Client: My target is an ATP-binding cassette domain-containing protein from Actinomycetes: MSAEALLRLRAVRVDRGRRTILHDLDLDIAPGAVVGLIGPNGSGKTTLLSAIGAGTAVAAGQILFGEKDLTSLRPRHRARYVSFVPQQTGLTFDLTVREIVALGTIVTGHANSRDELVAAAIESAGCAHLADRPASRLSGGEGQLVQIARALAQNAPVLVMDEPISALDIAHQLTVLTLARAQADRVDCGRGRAVVASLHDIDLAARFCDHLVLMQSGRIVATGTPDEVLEAELLARVYGVHIGTCRDEITGTLRVTALPASSPITPCP

The starting minibinder is: MSLEVYEDVKEFVREVLEELGYEPTFEDFPELNMFIANLDKVLSKRSIEKLMYVLEELQHDKVEFIKDENGEIKSVKVILN

Computed backbone of the complex, before any changes:
Amino acid sequence: MSAEALLRLRAVRVDRGRRTILHDLDLDIAPGAVVGLIGPNGSGKTTLLSAIGAGTAVAAGQILFGEKDLTSLRPRHRARYVSFVPQQTGLTFDLTVREIVALGTIVTGHANSRDELVAAAIESAGCAHLADRPASRLSGGEGQLVQIARALAQNAPVLVMDEPISALDIAHQLTVLTLARAQADRVDCGRGRAVVASLHDIDLAARFCDHLVLMQSGRIVATGTPDEVLEAELLARVYGVHIGTCRDEITGTLRVTALPASSPITPCP
Amino acid sequence: MSLEVYEDVKEFVREVLEELGYEPTFEDFPELNMFIANLDKVLSKRSIEKLMYVLEELQHDKVEFIKDENGEIKSVKVILN
Repeated sequence: MSAEALLRLRAVRVDRGRRTILHDLDLDIAPGAVVGLIGPNGSGKTTLLSAIGAGTAVAAGQILFGEKDLTSLRPRHRARYVSFVPQQTGLTFDLTVREIVALGTIVTGHANSRDELVAAAIESAGCAHLADRPASRLSGGEGQLVQIARALAQNAPVLVMDEPISALDIAHQLTVLTLARAQADRVDCGRGRAVVASLHDIDLAARFCDHLVLMQSGRIVATGTPDEVLEAELLARVYGVHIGTCRDEITGTLRVTALPASSPITPCP
Repeated sequence: MSLEVYEDVKEFVREVLEELGYEPTFEDFPELNMFIANLDKVLSKRSIEKLMYVLEELQHDKVEFIKDENGEIKSVKVILN
């Protein structure tokens, strides 16, 4: 039969005060997958990623890695299974890049292989030239690459990233997305590896993700390949605007164009 | 909070402090979900930043550094949530 899911969410609910933010979500993430989480602001993407990474407590349901129940694991123990890159907030420490990246290994207890993990992570994230620079002197884009390197050095099978490209120029965006693909493709972990990232750029999500998860109002409304999820009428309902789609002649992937409700839409031949 | 969770966090903090070259002793306040690690020497600025990163950014625990009468930091309060 098909391969077993690497990470499974079962009826996951998250509350904030009296308000439910995530409404009993079910989600399977396959080994080797790059999964794009898309949807309007306020749809619950950050909350879902934070719940997977142990940054937010779940009110009900389970998060499973293979047969291992991660749901009640504290961050230091869940860190063996999930690396989390939150939305960038800047680095104000005088620690060097090398020192920041090395701290990823402390959380998971990889002291015996620290130097190797740090070197590989810095190289993979494209920040080796920054290794001895204080983190406080990095640009926002450079700081994001360093946080991703720290998460790679943690060496967990699942990498979760919240809006990892939103503050980056186009070259860095492509570096991160290419790195996500390479990370998911590694065959050096027994159950396999996966990457889950929230993305606002739907066209880049279509190009780089194997699967998309479309969220609205704390619910998953569609999952599947980009071609299955990026359907014009569905996207129009979810985002509240007119949506047109077409095939990009260069990449062969879908492109999505949002239009004001008053704009005419000319049918393609 | 369970005593098992409290002791697990305390053991992790011990491991991190020993990695940084310190020898901690602990004052326990489990009814307040906190403990204080007392150190045999002053925390360096680099160690303070590493502790802040690991414990607050990665582990989501709250950390407070306690200055003595000379303005030196030899103690760390860890507050569990």

Where do they meet?

Consultant: Two binder helices cover a hydrophobic patch formed by the target's Phe93, Leu95, Ile100, Leu103, Ile106 and Val107. Around it lie target Arg74, Arg76, Arg114, Arg150, Asp94 and Glu99. The structures and effects here are all computed predictions, with no binding measurements behind them. Each mutant is compared with the template, the best design so far.

Client: What does Y53N do? In helix 2, Tyr53 packs against target Phe93, Ile100, Leu103 and Arg150, and hydrogen-bonds to Gln147 and Arg150.

Consultant: It ranks far worse, and the model finds no reliable binding arrangement. Asparagine is probably too short and polar to replace a ring that covers hydrophobic surface while reaching polar partners.

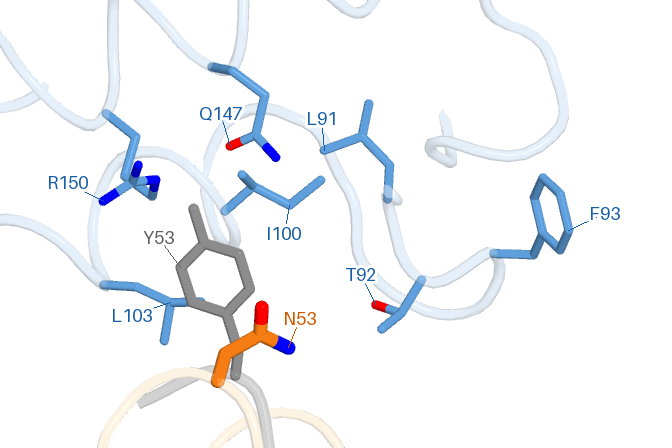
Y53N near target Phe93, Ile100, Leu103, Gln147 and Arg150, with the old side chain gray, the new one orange and target residues blue. Each close-up shows one of several predicted models, with close polar atoms joined by dashes; the text counts only contacts that most of the models share.

Client: And F12E, in helix 1? Phe12 rests on target Arg76 and Val107.

Consultant: The predicted effect is negative. Glu12 gains a salt bridge to Arg74 but leaves Val107, while binder Asp8 loses its bonds to the Arg76 side chain and His77. The new charge pair apparently cannot repay those losses.

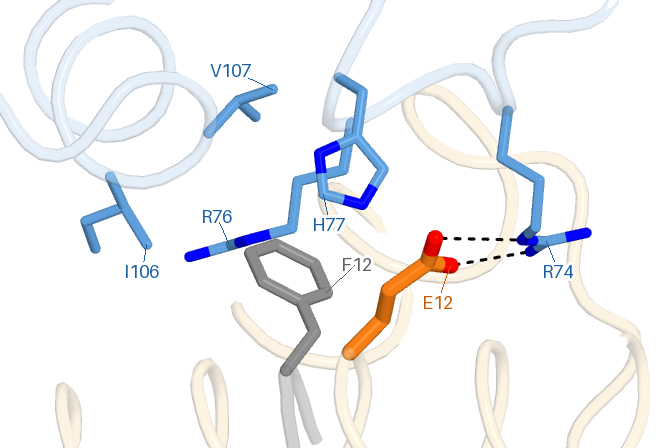
F12E beside target Arg74, Arg76, His77 and Val107.

Client: What about L20F? Leu20, also in helix 1, has no consistent target contact.

Consultant: That is predicted to be beneficial, and it becomes the template. Phe20 reaches target Leu103 and Ile106, so the larger ring probably extends the hydrophobic interface. Binder Tyr53 also gains packing on Gln147, though Lys50 gives up its salt bridge to target Glu99.

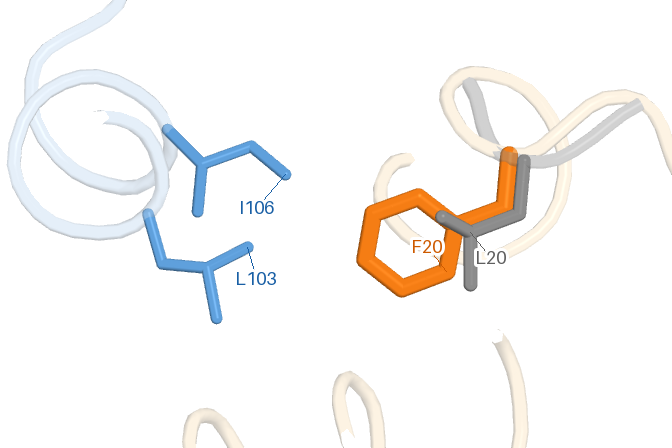
L20F with target Leu103 and Ile106.

Client: How does R46K+E57M fare? In helix 2, Arg46 forms a salt bridge with target Glu99, and Glu57 has no regular partner.

Consultant: The modelled interaction gets stronger, so both mutations join the template. Lys46 keeps the salt bridge and packs on Leu95 and Glu99, while Met57 meets target Phe93. Either gain could help, and their effects cannot be separated.

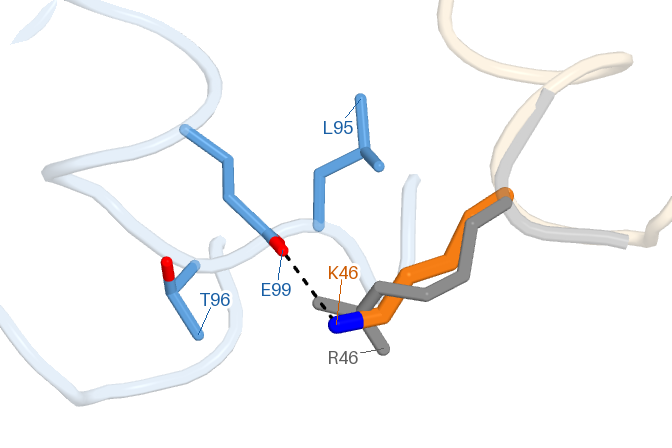
R46K near target Leu95 and Glu99.

Client: Take Q59S+N81Q. Gln59 lies against target Pro75 and Arg76 and hydrogen-bonds to the Arg76 backbone. Asn81, at the binder's end, makes no lasting contact.

Consultant: This mutant ranks worse. Ser59 only grazes Pro75, binder Leu58 leaves target Arg150, and Gln81 finds no partner. Serine's short reach is the likelier cause, though it is not tested alone.

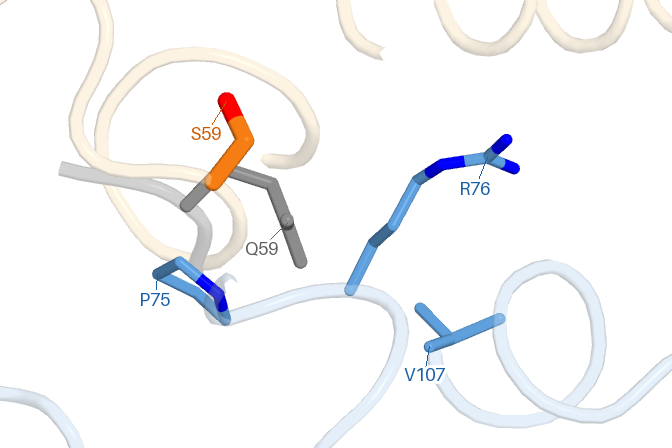
Q59S beside target Pro75 and Arg76.

Client: What happens with E19F? Glu19, in helix 1, touches target Ile106 and pairs with Arg114.

Consultant: It is predicted to be deleterious. Phe19 packs on both residues but cannot form the salt bridge, and binder Tyr53 loses its packing on Gln147. This spot seems to suit a negative charge better than a ring.

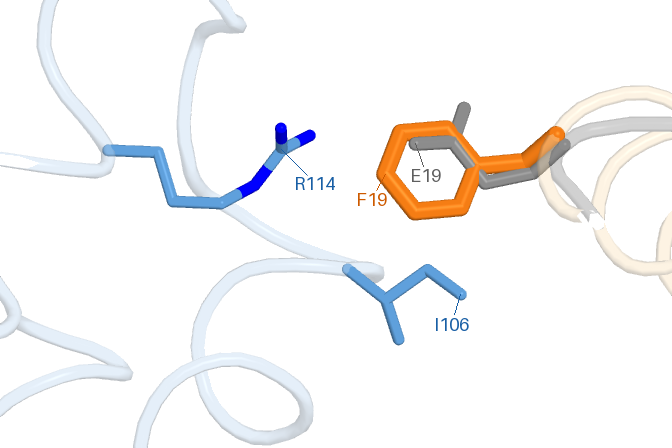
E19F with target Ile106 and Arg114.

Client: And M52Q, where the helix 2 methionine leans on target Phe93?

Consultant: The prediction is neutral, so the template keeps methionine. Gln52 makes the same contact, suggesting that a side chain of similar length can serve even with a polar tip.

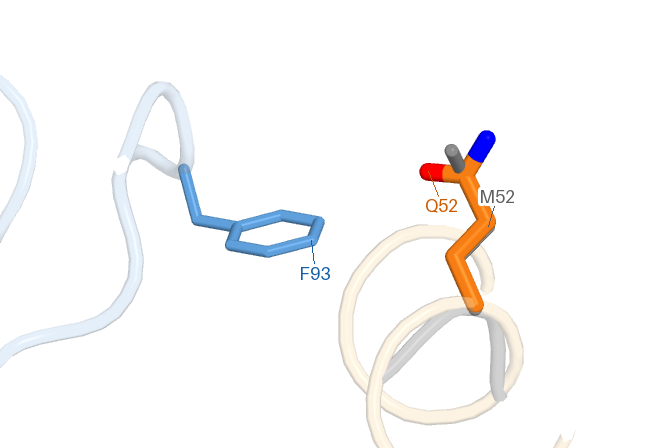
M52Q next to target Phe93.

Client: What of K50R+L58Y, both in helix 2? Lys50 lies across target Leu95 and Leu103, and Leu58 against Arg150.

Consultant: The modelled interaction gets weaker. Arg50 keeps the same partners. Tyr58 packs on target Ala79, Val107 and Gln154, and hydrogen-bonds to Arg150, Gln154 and, through its backbone, Arg76. But binder Gln59 loses its hold on Pro75 and Arg76. This pair alone cannot show which mutation is responsible.

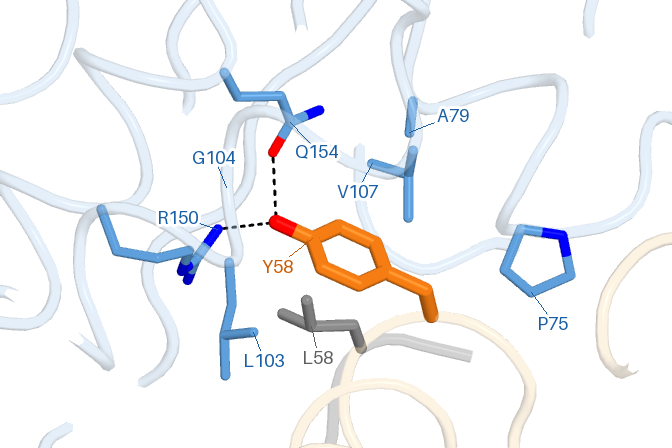
L58Y among target Pro75, Ala79, Val107, Arg150 and Gln154.

Client: Then L58Y by itself, replacing that leucine on target Arg150?

Consultant: It ranks worse. Tyr58 makes the same new contacts, and binder Gln59 again loses Pro75 and its hydrogen bond to the Arg76 backbone. The bulky ring probably shifts the end of the helix, so added contacts come at a neighbor's expense.

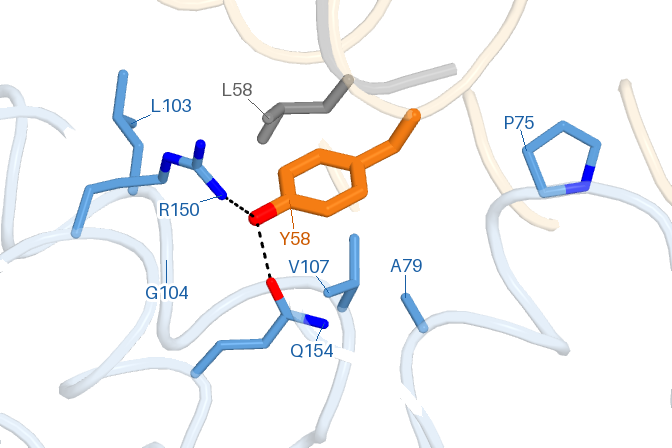
L58Y alone, near target Ala79, Val107, Arg150 and Gln154.

Client: How about H60Y? His60, in the loop after helix 2, touches target Gly55.

Consultant: The predicted effect is strongly negative. Tyr60 leaves Gly55 and merely brushes Arg76. Binder Leu58 moves from Arg150 to Pro75 and Arg76, while Gln59 loses Pro75 and its backbone partner. The larger ring seems to fit poorly and unsettle the whole segment.

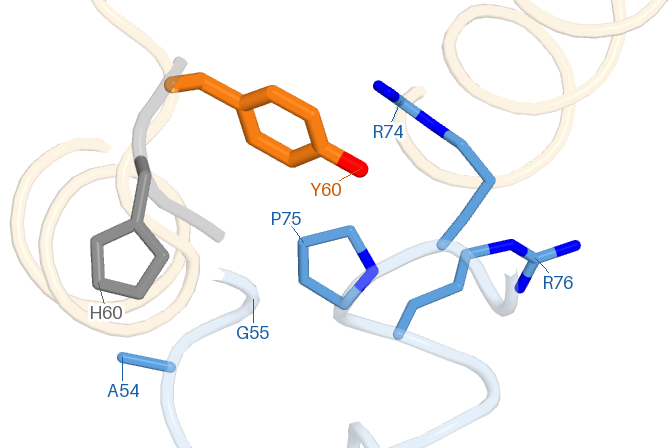
H60Y near target Gly55, Pro75 and Arg76.

Client: And E56M? Glu56, in helix 2, has no stable contact with the target.

Consultant: That is predicted to be deleterious. Met56 finds no partner either. Binder Tyr53 stops packing on Gln147 and His60 leaves Gly55, but the contacts do not explain why.

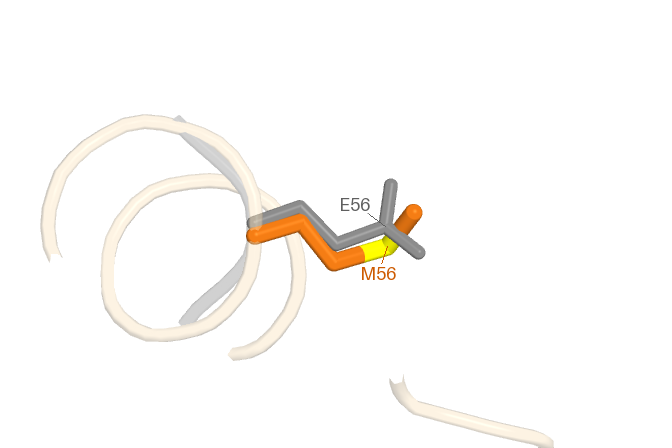
E56M, with no target residue close enough to draw.

Client: What does K46L do? Lys46 packs on target Leu95 and Glu99 and forms a salt bridge with the latter.

Consultant: It ranks far worse, with no dependable placement of the binder. Arginine and lysine both pair with Glu99 and leucine cannot, so the positive charge is probably what matters.

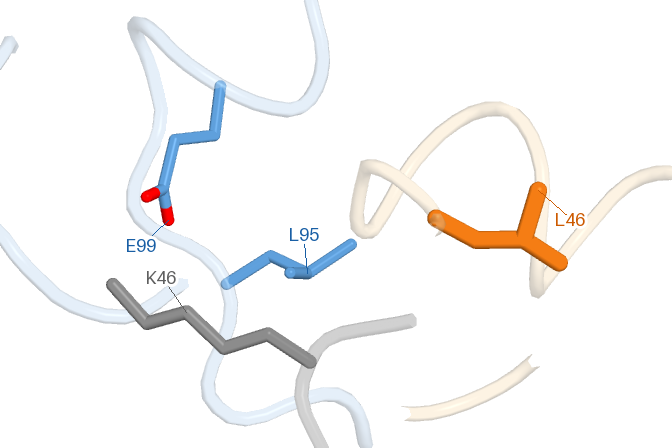
K46L laid onto the template's pose, beside target Leu95 and Glu99.

Client: Consider L58Y+N81Q, changing the leucine on target Arg150 and the terminal asparagine that has no partner.

Consultant: The modelled interaction weakens. Tyr58 hydrogen-bonds to Arg76, Arg150 and Gln154, but binder Gln59 loses Pro75 and Arg76. Gln81 stays clear of the target, so the tyrosine likely accounts for the result.

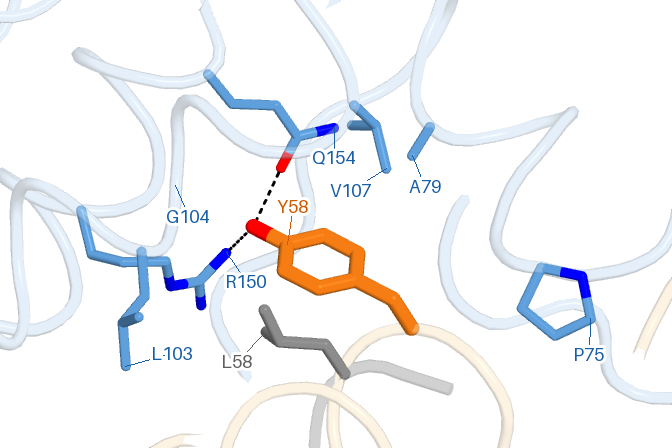
L58Y from L58Y+N81Q, with target Ala79, Arg150 and Gln154.

Client: And L58Y+H60Y, at the residues touching target Arg150 and Gly55?

Consultant: It is predicted to be strongly deleterious, as H60Y is alone. Tyr58 packs on Pro75, Ala79 and Val107 and bonds to Gln154, while Tyr60 only skims Arg74, Pro75 and Arg76. Binder Gln59 again loses its hydrogen bond, suggesting neither ring compensates for the other.

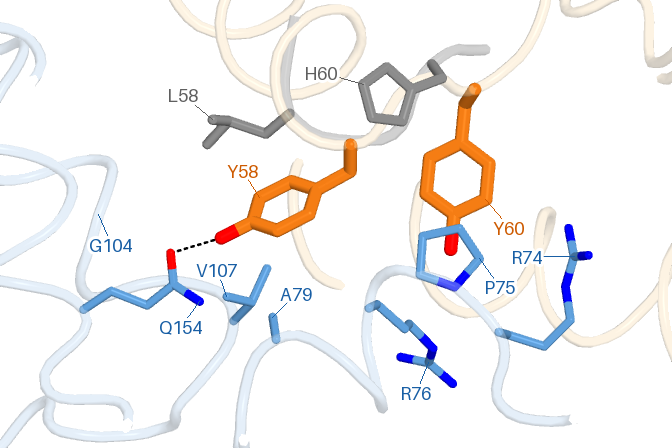
L58Y+H60Y near target Arg74, Pro75, Arg76, Val107 and Gln154.

Client: What about E49Q+L58Y? Leu58 touches target Arg150. Glu49, in helix 2, packs on target Phe93, Asp94 and Leu95 and hydrogen-bonds to the Asp94 and Leu95 backbone, close to Asp94's like charge.

Consultant: The predicted effect is negative. Gln49 removes the like-charge pairing but loses the Leu95 hydrogen bond and the packing on Asp94. Tyr58 again gains contacts as binder Gln59 sheds them. Since L58Y ranks worse alone, the effect of E49Q remains uncertain.

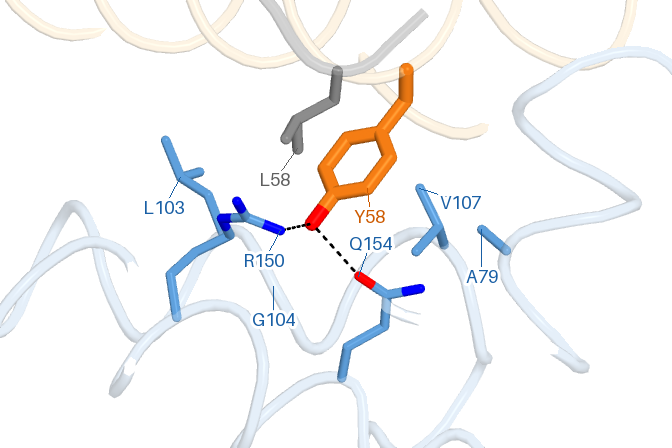
L58Y from E49Q+L58Y, with target Ala79, Val107, Arg150 and Gln154.

Client: Which design comes out best?

Consultant: L20F+R46K+E57M, which ranks better than the start and has a confidently predicted interface: MSLEVYEDVKEFVREVLEEFGYEPTFEDFPELNMFIANLDKVLSKKSIEKLMYVLEMLQHDKVEFIKDENGEIKSVKVILN

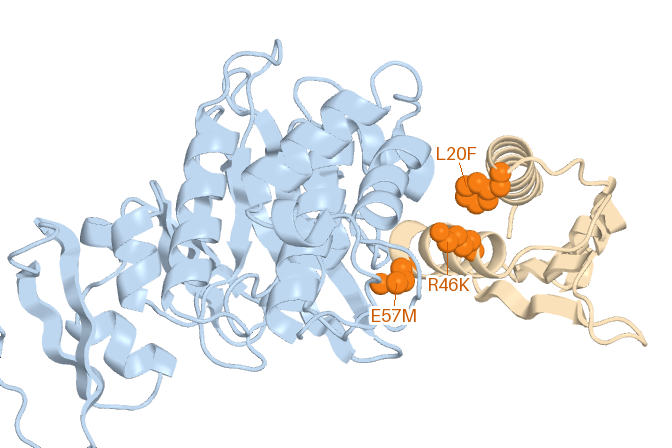
The final complex, with the target pale blue, the binder pale orange and the mutated side chains as orange spheres.

Client: So what does this target want from a binder?

Consultant: The predictions favor aromatic residues on its hydrophobic patch: Tyr53 at the center, also bonding to target Gln147 and Arg150, and Phe20 on Leu103 and Ile106. They favor Phe12 against target Arg76, a positive side chain at binder position 46 for Glu99, and a negative one at 19 for Arg114. Met57 on target Phe93 may help, and position 52 accepts methionine or glutamine.

At the end of helix 2, they favor the binder's Leu58, Gln59 and His60, with Gln59 bonded to the target's Arg76 backbone. They argue against tyrosine at 58 or 60, methionine at 56, asparagine at 53, glutamate at 12, and trading the salt bridges at 19 or 46 for hydrophobic side chains.